The starting design is a 91-residue minibinder directed at a serine/threonine protein kinase from Cystobacterineae; the target sequence may cover only one domain.

Target: MLPMNATRLPSLVLISCLGFGCTASGVSIRPDGGPGPQPCSEKALEAMKILQLRPGDSSSAEIDANQSHQQGITVNDGPVESYLTEDLGPLSPVTRLYGQIWTGGPNVVIRYYEARPPDGETIPICAVARLGRGGLLKKPGPRPGSAVLEFSRTGIYIVDSFR

Starting design: GSSPSERAAARVREELKRALTRFYFLYMRLKERKERRGDTSNAAEIAADKAAFLQVRSEFYAVSPGDLEANAELLRRVRALIRRVRGYLAQ

A model of the two together, with the target as the first chain:
């Protein structure tokens, strides 16, 4: 019943997407501005099982590959490229981590979906940035959708879902 | 500061990590190809090779990164498994 005709369907879809937050990310936003729960992809769970990257396995990373070795970095909502500074199982230092940043909640949230070891092949993963008591504490950034972090480095933790 | 023996162990450990990820990519390529083709050949052998790989992964966590001899043995085992997967892919 929903698709009546081409002309009406495009209009209804546009209105509905605006009302339901149909963003490119597909991740809901909590009332506090942080990202909502998100499952790990089936490919990521399979890869992590084969490589034995287990929930709770941890390492360290520079958050922004272009701002390494800095105190006080500015981060923005959207894609992020980080790199490991220690081993994470078979993933050596300078493995690139690709993910997404959300700055709108009480803390900065970073979720990583892919890793690329120095030999250049991409592995699907699920990992989060965490420092201190479980979050990346922030100061207001210079513009909406940005935040300032005191440290350029973070803990990296393998997870089996994003909470 | 590190000794020559520590540097040799570090090099072997890095090679082992690269081999572990290389096996993963080859195994996944093999698995996807066999699924796409409906090909069940070598299924028992491939399952045994995956199990052997998972055993190396388990030992990798237990072995000290500085233990040159143990890491070299793990590397030899993974390289043998890589050759087996390449053999299946060549069929």
């Amino acid at each position: 019943m929903l698709p009546m005709n081409a002309t009406r369907l495009p209009s209804l879809v546009l209105i509905s997407c605006l009302g339901f937050g149909c963003t490119a990310s597909g991740v809901s936003i909590r009332p506090d501005g942080g990202p909502g729960p998100q499952p790990c992809s089936e490919k990521a769970l399979e890869a992590m099982k084969i490589l034995q990257l287990r929930p709770g396995d941890s390492s360290s990373a520079e958050i922004d590959a272009n701002q390494s070795h800095q105190q006080g970095i500015t981060v923005n909502d959207g894609p992020v490229e980080s790199y490991l500074t220690e081993d994470l199982g078979p993933l050596s230092p300078v493995t690139r981590l690709y993910g997404q940043i959300w700055t709108g909640g009480p803390n900065v949230v970073i979720r990583y979906y892919e890793a690329r070891p120095p030999d250049g092949e991409t592995i699907p993963i699920c990992a989060v940035a965490r420092l201190g008591r479980g979050g990346l504490l922030k100061k207001p950034g210079p513009r909406p959708g940005s935040a300032v972090l005191e440290f350029s480095r973070t803990g990296i933790y393998i997870v089996d879902s994003f909470r | 500061g590190s000794s020559p023996s520590e540097r040799a162990a570090a090099r072997v450990r890095e090679e082992l990590k690269r081999a572990l990820t290389r096996f993963y990519f080859l195994y996944m390529r093999l698995k996807e190809r066999k699924e796409r083709r409906g090909d069940t050949s070598n299924a028992a052998e491939i399952a045994a090779d995956k199990a052997a790989f998972l055993q190396v992964r388990s030992e990798f966590y237990a072995v000290s990164p500085g233990d040159l001899e143990a890491n070299a043995e793990l590397l030899r085992r993974v390289r043998a498994l890589i050759r087996r997967v390449r053999g299946y892919l060549a069929q």

The binder meets the target with two helices. On helix 1, Leu20 and Thr21 rest on the target's Pro90, while Tyr24 lies among the target's Ala47, Ile50, Leu51 and Ile123. The binder's Lys17, Lys31 and Glu32 form salt bridges with the target's Asp87, Glu46 and Lys43, respectively. From helix 2, Arg57 and Tyr61 hydrogen-bond to the target backbone at Leu51 and Gln52.

All structures and binding effects here come from prediction, not laboratory tests. Each trial mutates the current lead, initially the starting design, and is compared with it.

## Trial 1: Lys17Arg and Arg57Lys

Put simply, Lys17Arg and Arg57Lys together are predicted to make the binder stick far less tightly. Lys17 paired with the target's Asp87, and Arg57 hydrogen-bonded to the backbone of the target's Leu51. The variant cannot be placed reliably. Both charges are preserved, so side-chain shape probably matters at one or both sites.

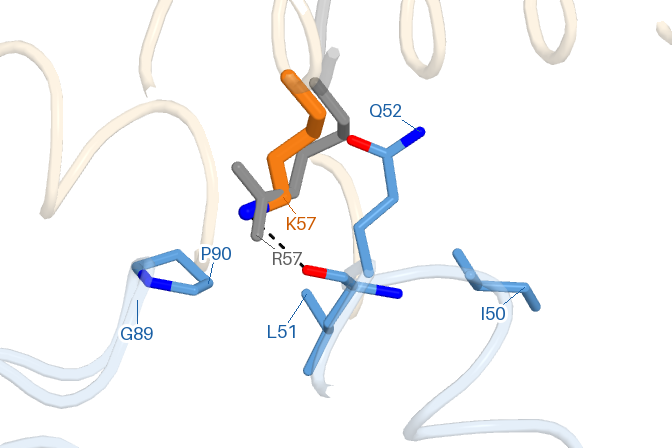
Arg57Lys near the target's Leu51, Gln52 and Pro90, with the old side chain gray, the new one orange and target residues blue. Dashes in these pictures mark polar contacts in a single prediction; the text goes by what most predictions agree on, which may be fewer bonds.

## Trial 2: Glu14Ala, Leu20Tyr and Tyr61Gln

If you make Glu14Ala, Leu20Tyr and Tyr61Gln, predicted binding stays about level. Ala14 sheds a like charge near the target's Asp87, but also a hydrogen bond to its Ser92. Gln61 loses the backbone bond to the target's Gln52, while Tyr20 gains one to the target's Ile50. Gains and losses may cancel, and the lead is unchanged.

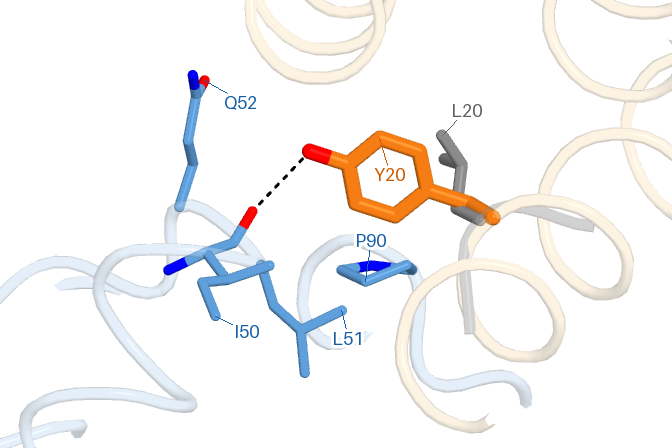
Leu20Tyr beside the target's Ile50, Leu51 and Pro90.

## Trial 3: Tyr24Gln and Lys31Gln

With Tyr24Gln and Lys31Gln, the binder is expected to bind less tightly. A polar amide replaces the ring in the target's hydrophobic patch around Leu51 and Ile123, and the charge that paired with the target's Glu46 disappears. Either could be responsible, and the variant's placement is uncertain.

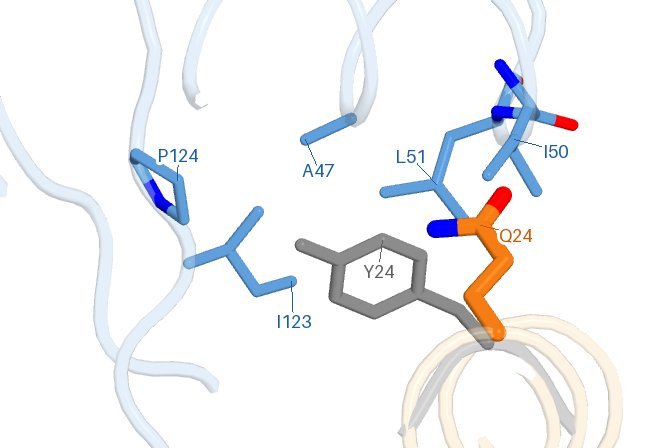
Tyr24Gln, laid onto the earlier design's pose, among the target's Ala47, Ile50, Leu51 and Ile123.

## Trial 4: Tyr61Phe

Engineered into the current lead, Tyr61Phe loosens predicted binding. It removes only a hydroxyl, the likely link to the backbone of the target's Gln52, and leaves no dependable binding arrangement. That bond may matter, although trial 2 tolerated its loss, perhaps because Tyr20 supplied another.

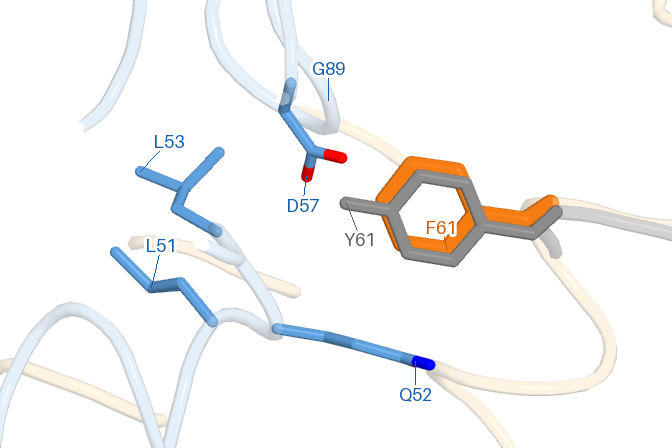
Tyr61Phe near the target's Leu51, Gln52 and Gly89.

## Trial 5: Lys50Gln

Put simply, Lys50Gln makes the binder stick less tightly in the prediction. The binder's Lys50, on helix 2, only grazed the target's Ile50, and the variant has no well-defined position on the target. So faint a contact does not explain the loss.

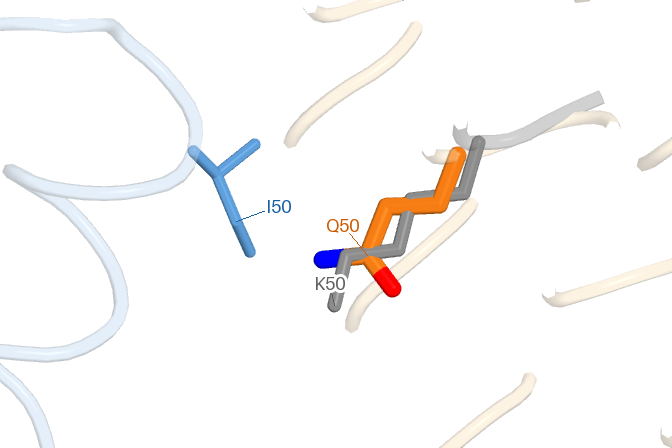
The binder's Lys50Gln beside the target's Ile50.

## Trial 6: Phe53Thr

If you make Phe53Thr, predicted binding goes down. This helix 2 ring lay against the target's Ile50, and the smaller, more polar threonine probably covers that side chain less well. Its contacts are too uncertain to confirm this.

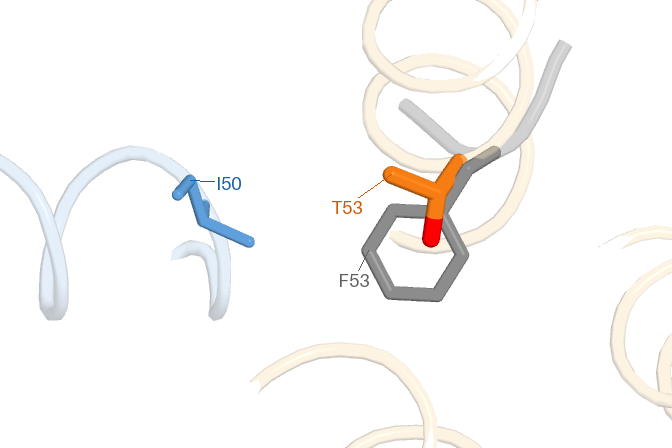
Phe53Thr next to the target's Ile50.

## Trial 7: Thr21Val

With Thr21Val, the binder is expected to bind far more tightly. Both side chains touch the target's Pro90 and are nearly the same shape, but valine has a methyl in place of the hydroxyl. The likely benefit is that a polar group no longer sits against a nonpolar surface. This variant becomes the current lead.

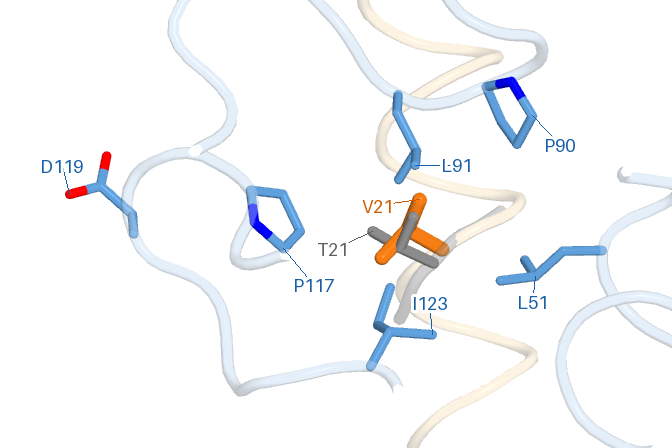
Thr21Val among the target's Pro90, Leu91, Pro117 and Ile123.

## Trial 8: Glu15Gln, Leu20Ile and Arg29Lys

Engineered into the current lead, Glu15Gln, Leu20Ile and Arg29Lys tighten predicted binding. Ile20 rests on the target's Pro90 as leucine did, position 15 makes no lasting contact either way, and Lys29 gives up a faint touch on the target's Glu121. The contacts neither explain the gain nor single out a mutation. All three are carried forward.

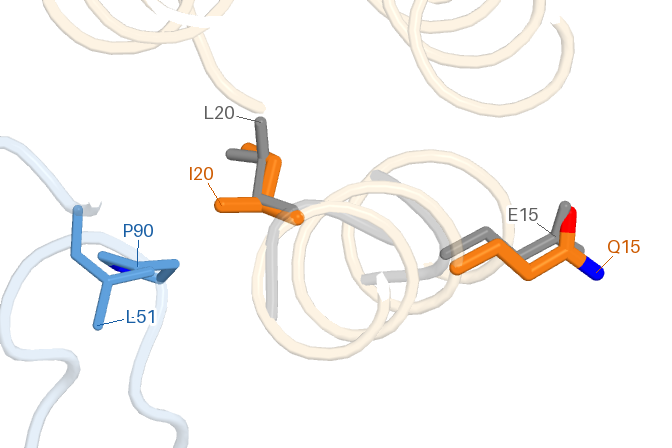
Leu20Ile and Glu15Gln, shown with the target's Leu51 and Pro90.

## Trial 9: Ser58Asp

Put simply, Ser58Asp is predicted to make the binder stick more tightly. The serine on helix 2 only brushed the target's Gln52 and Arg54, whereas aspartate hydrogen-bonds to that Gln52. This may outweigh the contacts lost between the binder's Phe25 and the target's Thr122 and Ile123, and between the binder's Phe53 and the target's Ile50. Asp58 is kept.

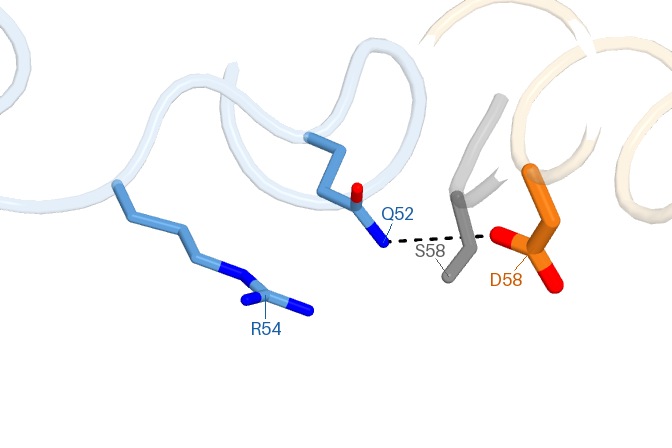
Ser58Asp facing the target's Gln52 and Arg54.

## Trial 10: Phe25Tyr and Lys50Phe

If you make Phe25Tyr and Lys50Phe, predicted binding goes up. Tyr25 lies against the target's Glu121 as phenylalanine did. The binder's Phe50 covers the target's Ile50, which the lysine no longer reached, and its Arg18 and Val21 gain contacts with the target's Pro118 and Pro117. Added nonpolar contact is a plausible cause, though neither mutation is tested alone. Both join the lead.

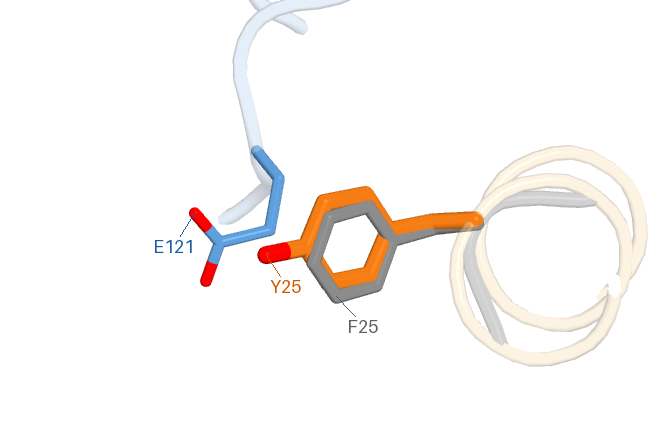
Phe25Tyr against the target's Glu121.

## Trial 11: Arg57Tyr

With Arg57Tyr, the binder is expected to bind far less tightly. In the current lead, Arg57 hydrogen-bonds to the backbone of the target's Lys49 and Ile50, at the end of a helix. Tyrosine bonds to the target's Leu51 instead, and helix 1 loses contact with the target's Pro117 and Pro118. Despite new contacts elsewhere, it probably cannot replace arginine's positive charge and multiple hydrogen-bond donors.

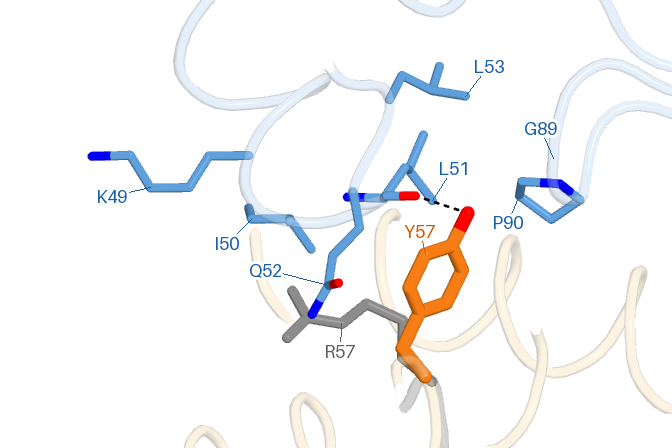
Arg57Tyr near the target's Lys49, Ile50, Leu51 and Gln52.

## Trial 12: Phe60Gln

Engineered into the current lead, Phe60Gln greatly loosens predicted binding. The helix 2 ring lay over the target's Gly89 and Pro90, while glutamine finds no stable partner. Helix 1 also loses contacts with the target's Asp87, Pro117 and Pro118, suggesting that the ring helps seat the whole binder.

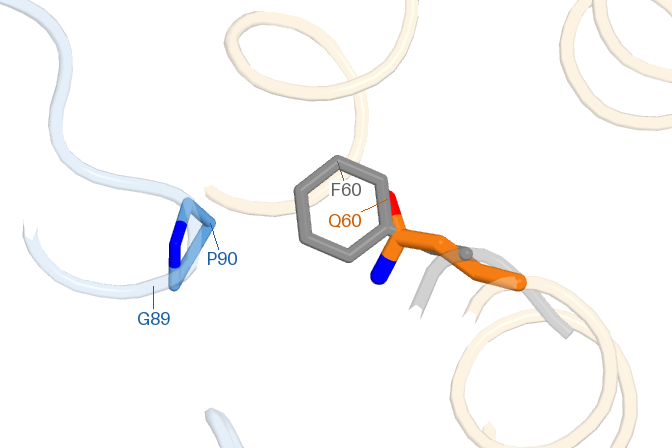
Phe60Gln beside the target's Gly89 and Pro90.

## Trial 13: Val21Leu

Put simply, Val21Leu should leave the binder sticking about as before, by prediction. Leucine retains valine's contacts with the target's Pro90, Pro117 and Ile123 and also reaches its Leu51 and Leu91, while the binder's Arg18 leaves the target's Pro118. The site seems to accept extra nonpolar bulk without rewarding it. Val21 stays.

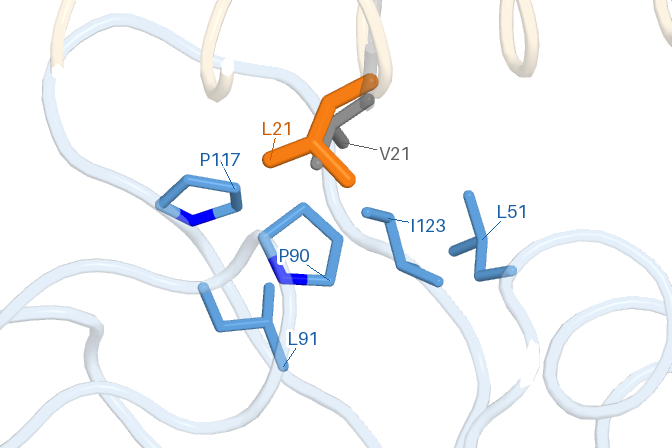
Val21Leu among the target's Leu51, Pro90, Leu91, Pro117 and Ile123.

## Trial 14: Arg22Tyr

If you make Arg22Tyr, predicted binding stays about where it was. Arginine only skimmed the target's Asp119, and tyrosine makes no persistent contact. This helix 1 position appears peripheral, and the mutation is not kept.

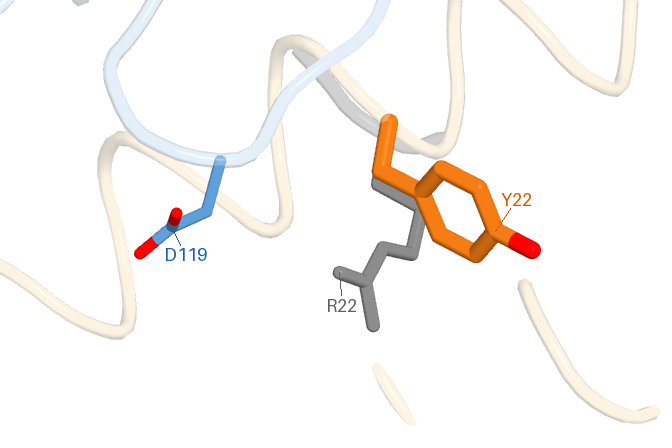
Arg22Tyr near the target's Asp119.

## Trial 15: Tyr24Met and Tyr25Lys

With Tyr24Met and Tyr25Lys, the binder is expected to bind about as tightly. Met24 touches the same hydrophobic target residues as tyrosine, suggesting that a ring is not essential. Lys25 adds a salt bridge to the target's Glu121 and a backbone bond to its Thr122, but the binder's Arg18 loses its salt bridge to the target's Asp119. The lead keeps both tyrosines.

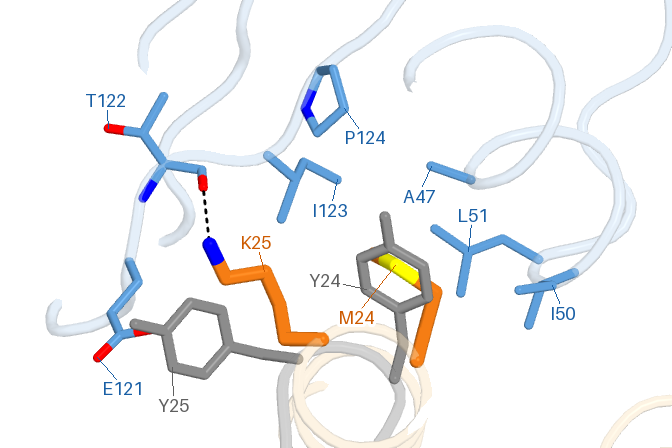
Tyr24Met and Tyr25Lys with the target's Ile50, Leu51, Glu121 and Ile123.

## Trial 16: Glu14Gln

Engineered into the current lead, Glu14Gln roughly preserves predicted binding. Glutamine keeps the hydrogen bond to the target's Ser92 and removes the like charge near its Asp87. That repulsion may cost little, or the relief may be offset by the binder's Arg18 leaving the target's Pro118. Glu14 remains.

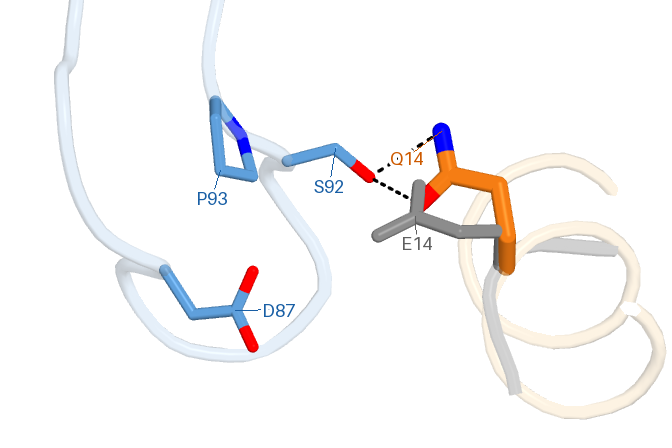
Glu14Gln near the target's Asp87 and Ser92.

## Trial 17: Ser2Pro, Val21Ile and Leu54Asn

Put simply, Ser2Pro, Val21Ile and Leu54Asn leave the binder's predicted grip about the same. The binder's position 2 sits in a loop with no regular target contact, and its Asn54 loses only a marginal touch on the target's Ile50. Ile21 adds the target's Leu91 to valine's partners, again suggesting room for different nonpolar side chains. None is carried forward.

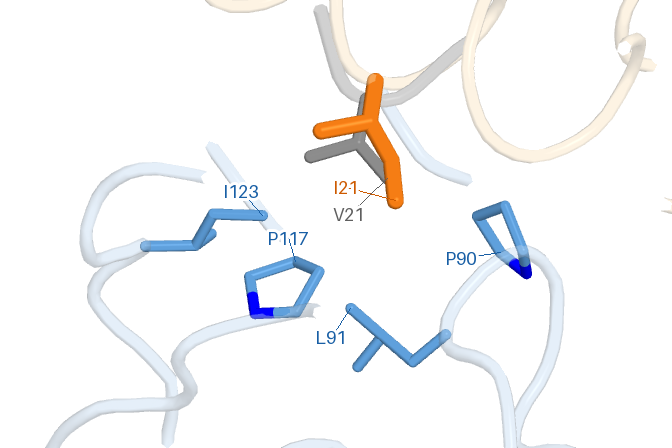
Val21Ile among the target's Pro90, Leu91, Pro117 and Ile123.

## Trial 18: Lys17Val

If you make Lys17Val, predicted binding drops sharply. Valine still touches the target's Pro90 but cannot form the salt bridge with its Asp87, and the binder's Glu14 loses its bond to the target's Ser92. Lysine's reach and charge probably anchor this end of helix 1, so it stays.

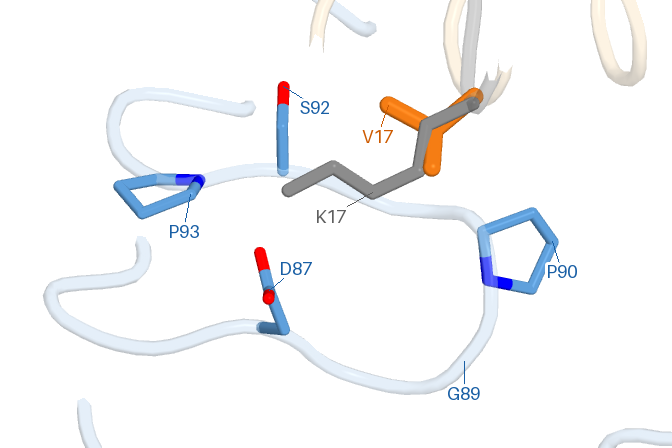
Lys17Val near the target's Asp87, Pro90 and Ser92.

## The best design and what the target wants

The best design is the lead from trial 10, carrying Glu15Gln, Leu20Ile, Thr21Val, Phe25Tyr, Arg29Lys, Lys50Phe and Ser58Asp. It is predicted to bind far more tightly than the starting design, with a confidently modelled interface.

Final design: GSSPSERAAARVREQLKRAIVRFYYLYMKLKERKERRGDTSNAAEIAADFAAFLQVRDEFYAVSPGDLEANAELLRRVRALIRRVRGYLAQ

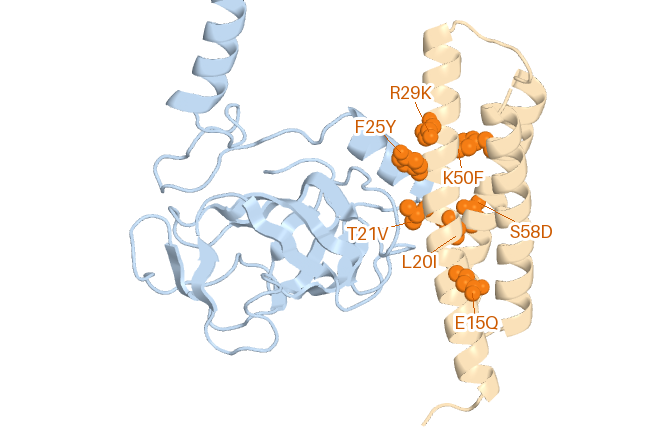
The final complex, with the target pale blue, the binder pale orange and side chains that differ from the start as orange spheres.

The predictions favor a nonpolar center. Binder position 21 wants a hydrophobic side chain against the target's Pro90, Pro117 and Ile123: valine clearly beats threonine, and going larger adds nothing evident. Phe60 should cover the target's Gly89 and Pro90, with Ile20 alongside. Position 24 appears to suit a large hydrophobic residue, tyrosine or methionine. The target's Ile50 seems to welcome an aromatic neighbor, first the binder's Phe53 and later its Phe50.

Around that center, the predictions favor specific polar partners: Lys17 for the target's Asp87, Arg57 for the backbone at the target's helix end, and Asp58 and Tyr61 for the target's Gln52. The binder's Arg18 and Lys31 also form salt bridges, though neither is tested alone, while its positions 14 and 22 appear more forgiving.

The predictions argue against polar side chains on the hydrophobic patches, against removing the hydroxyl of Tyr61 by itself, and against replacing Lys17 or Arg57, where even a paired swap that preserved both charges fared badly.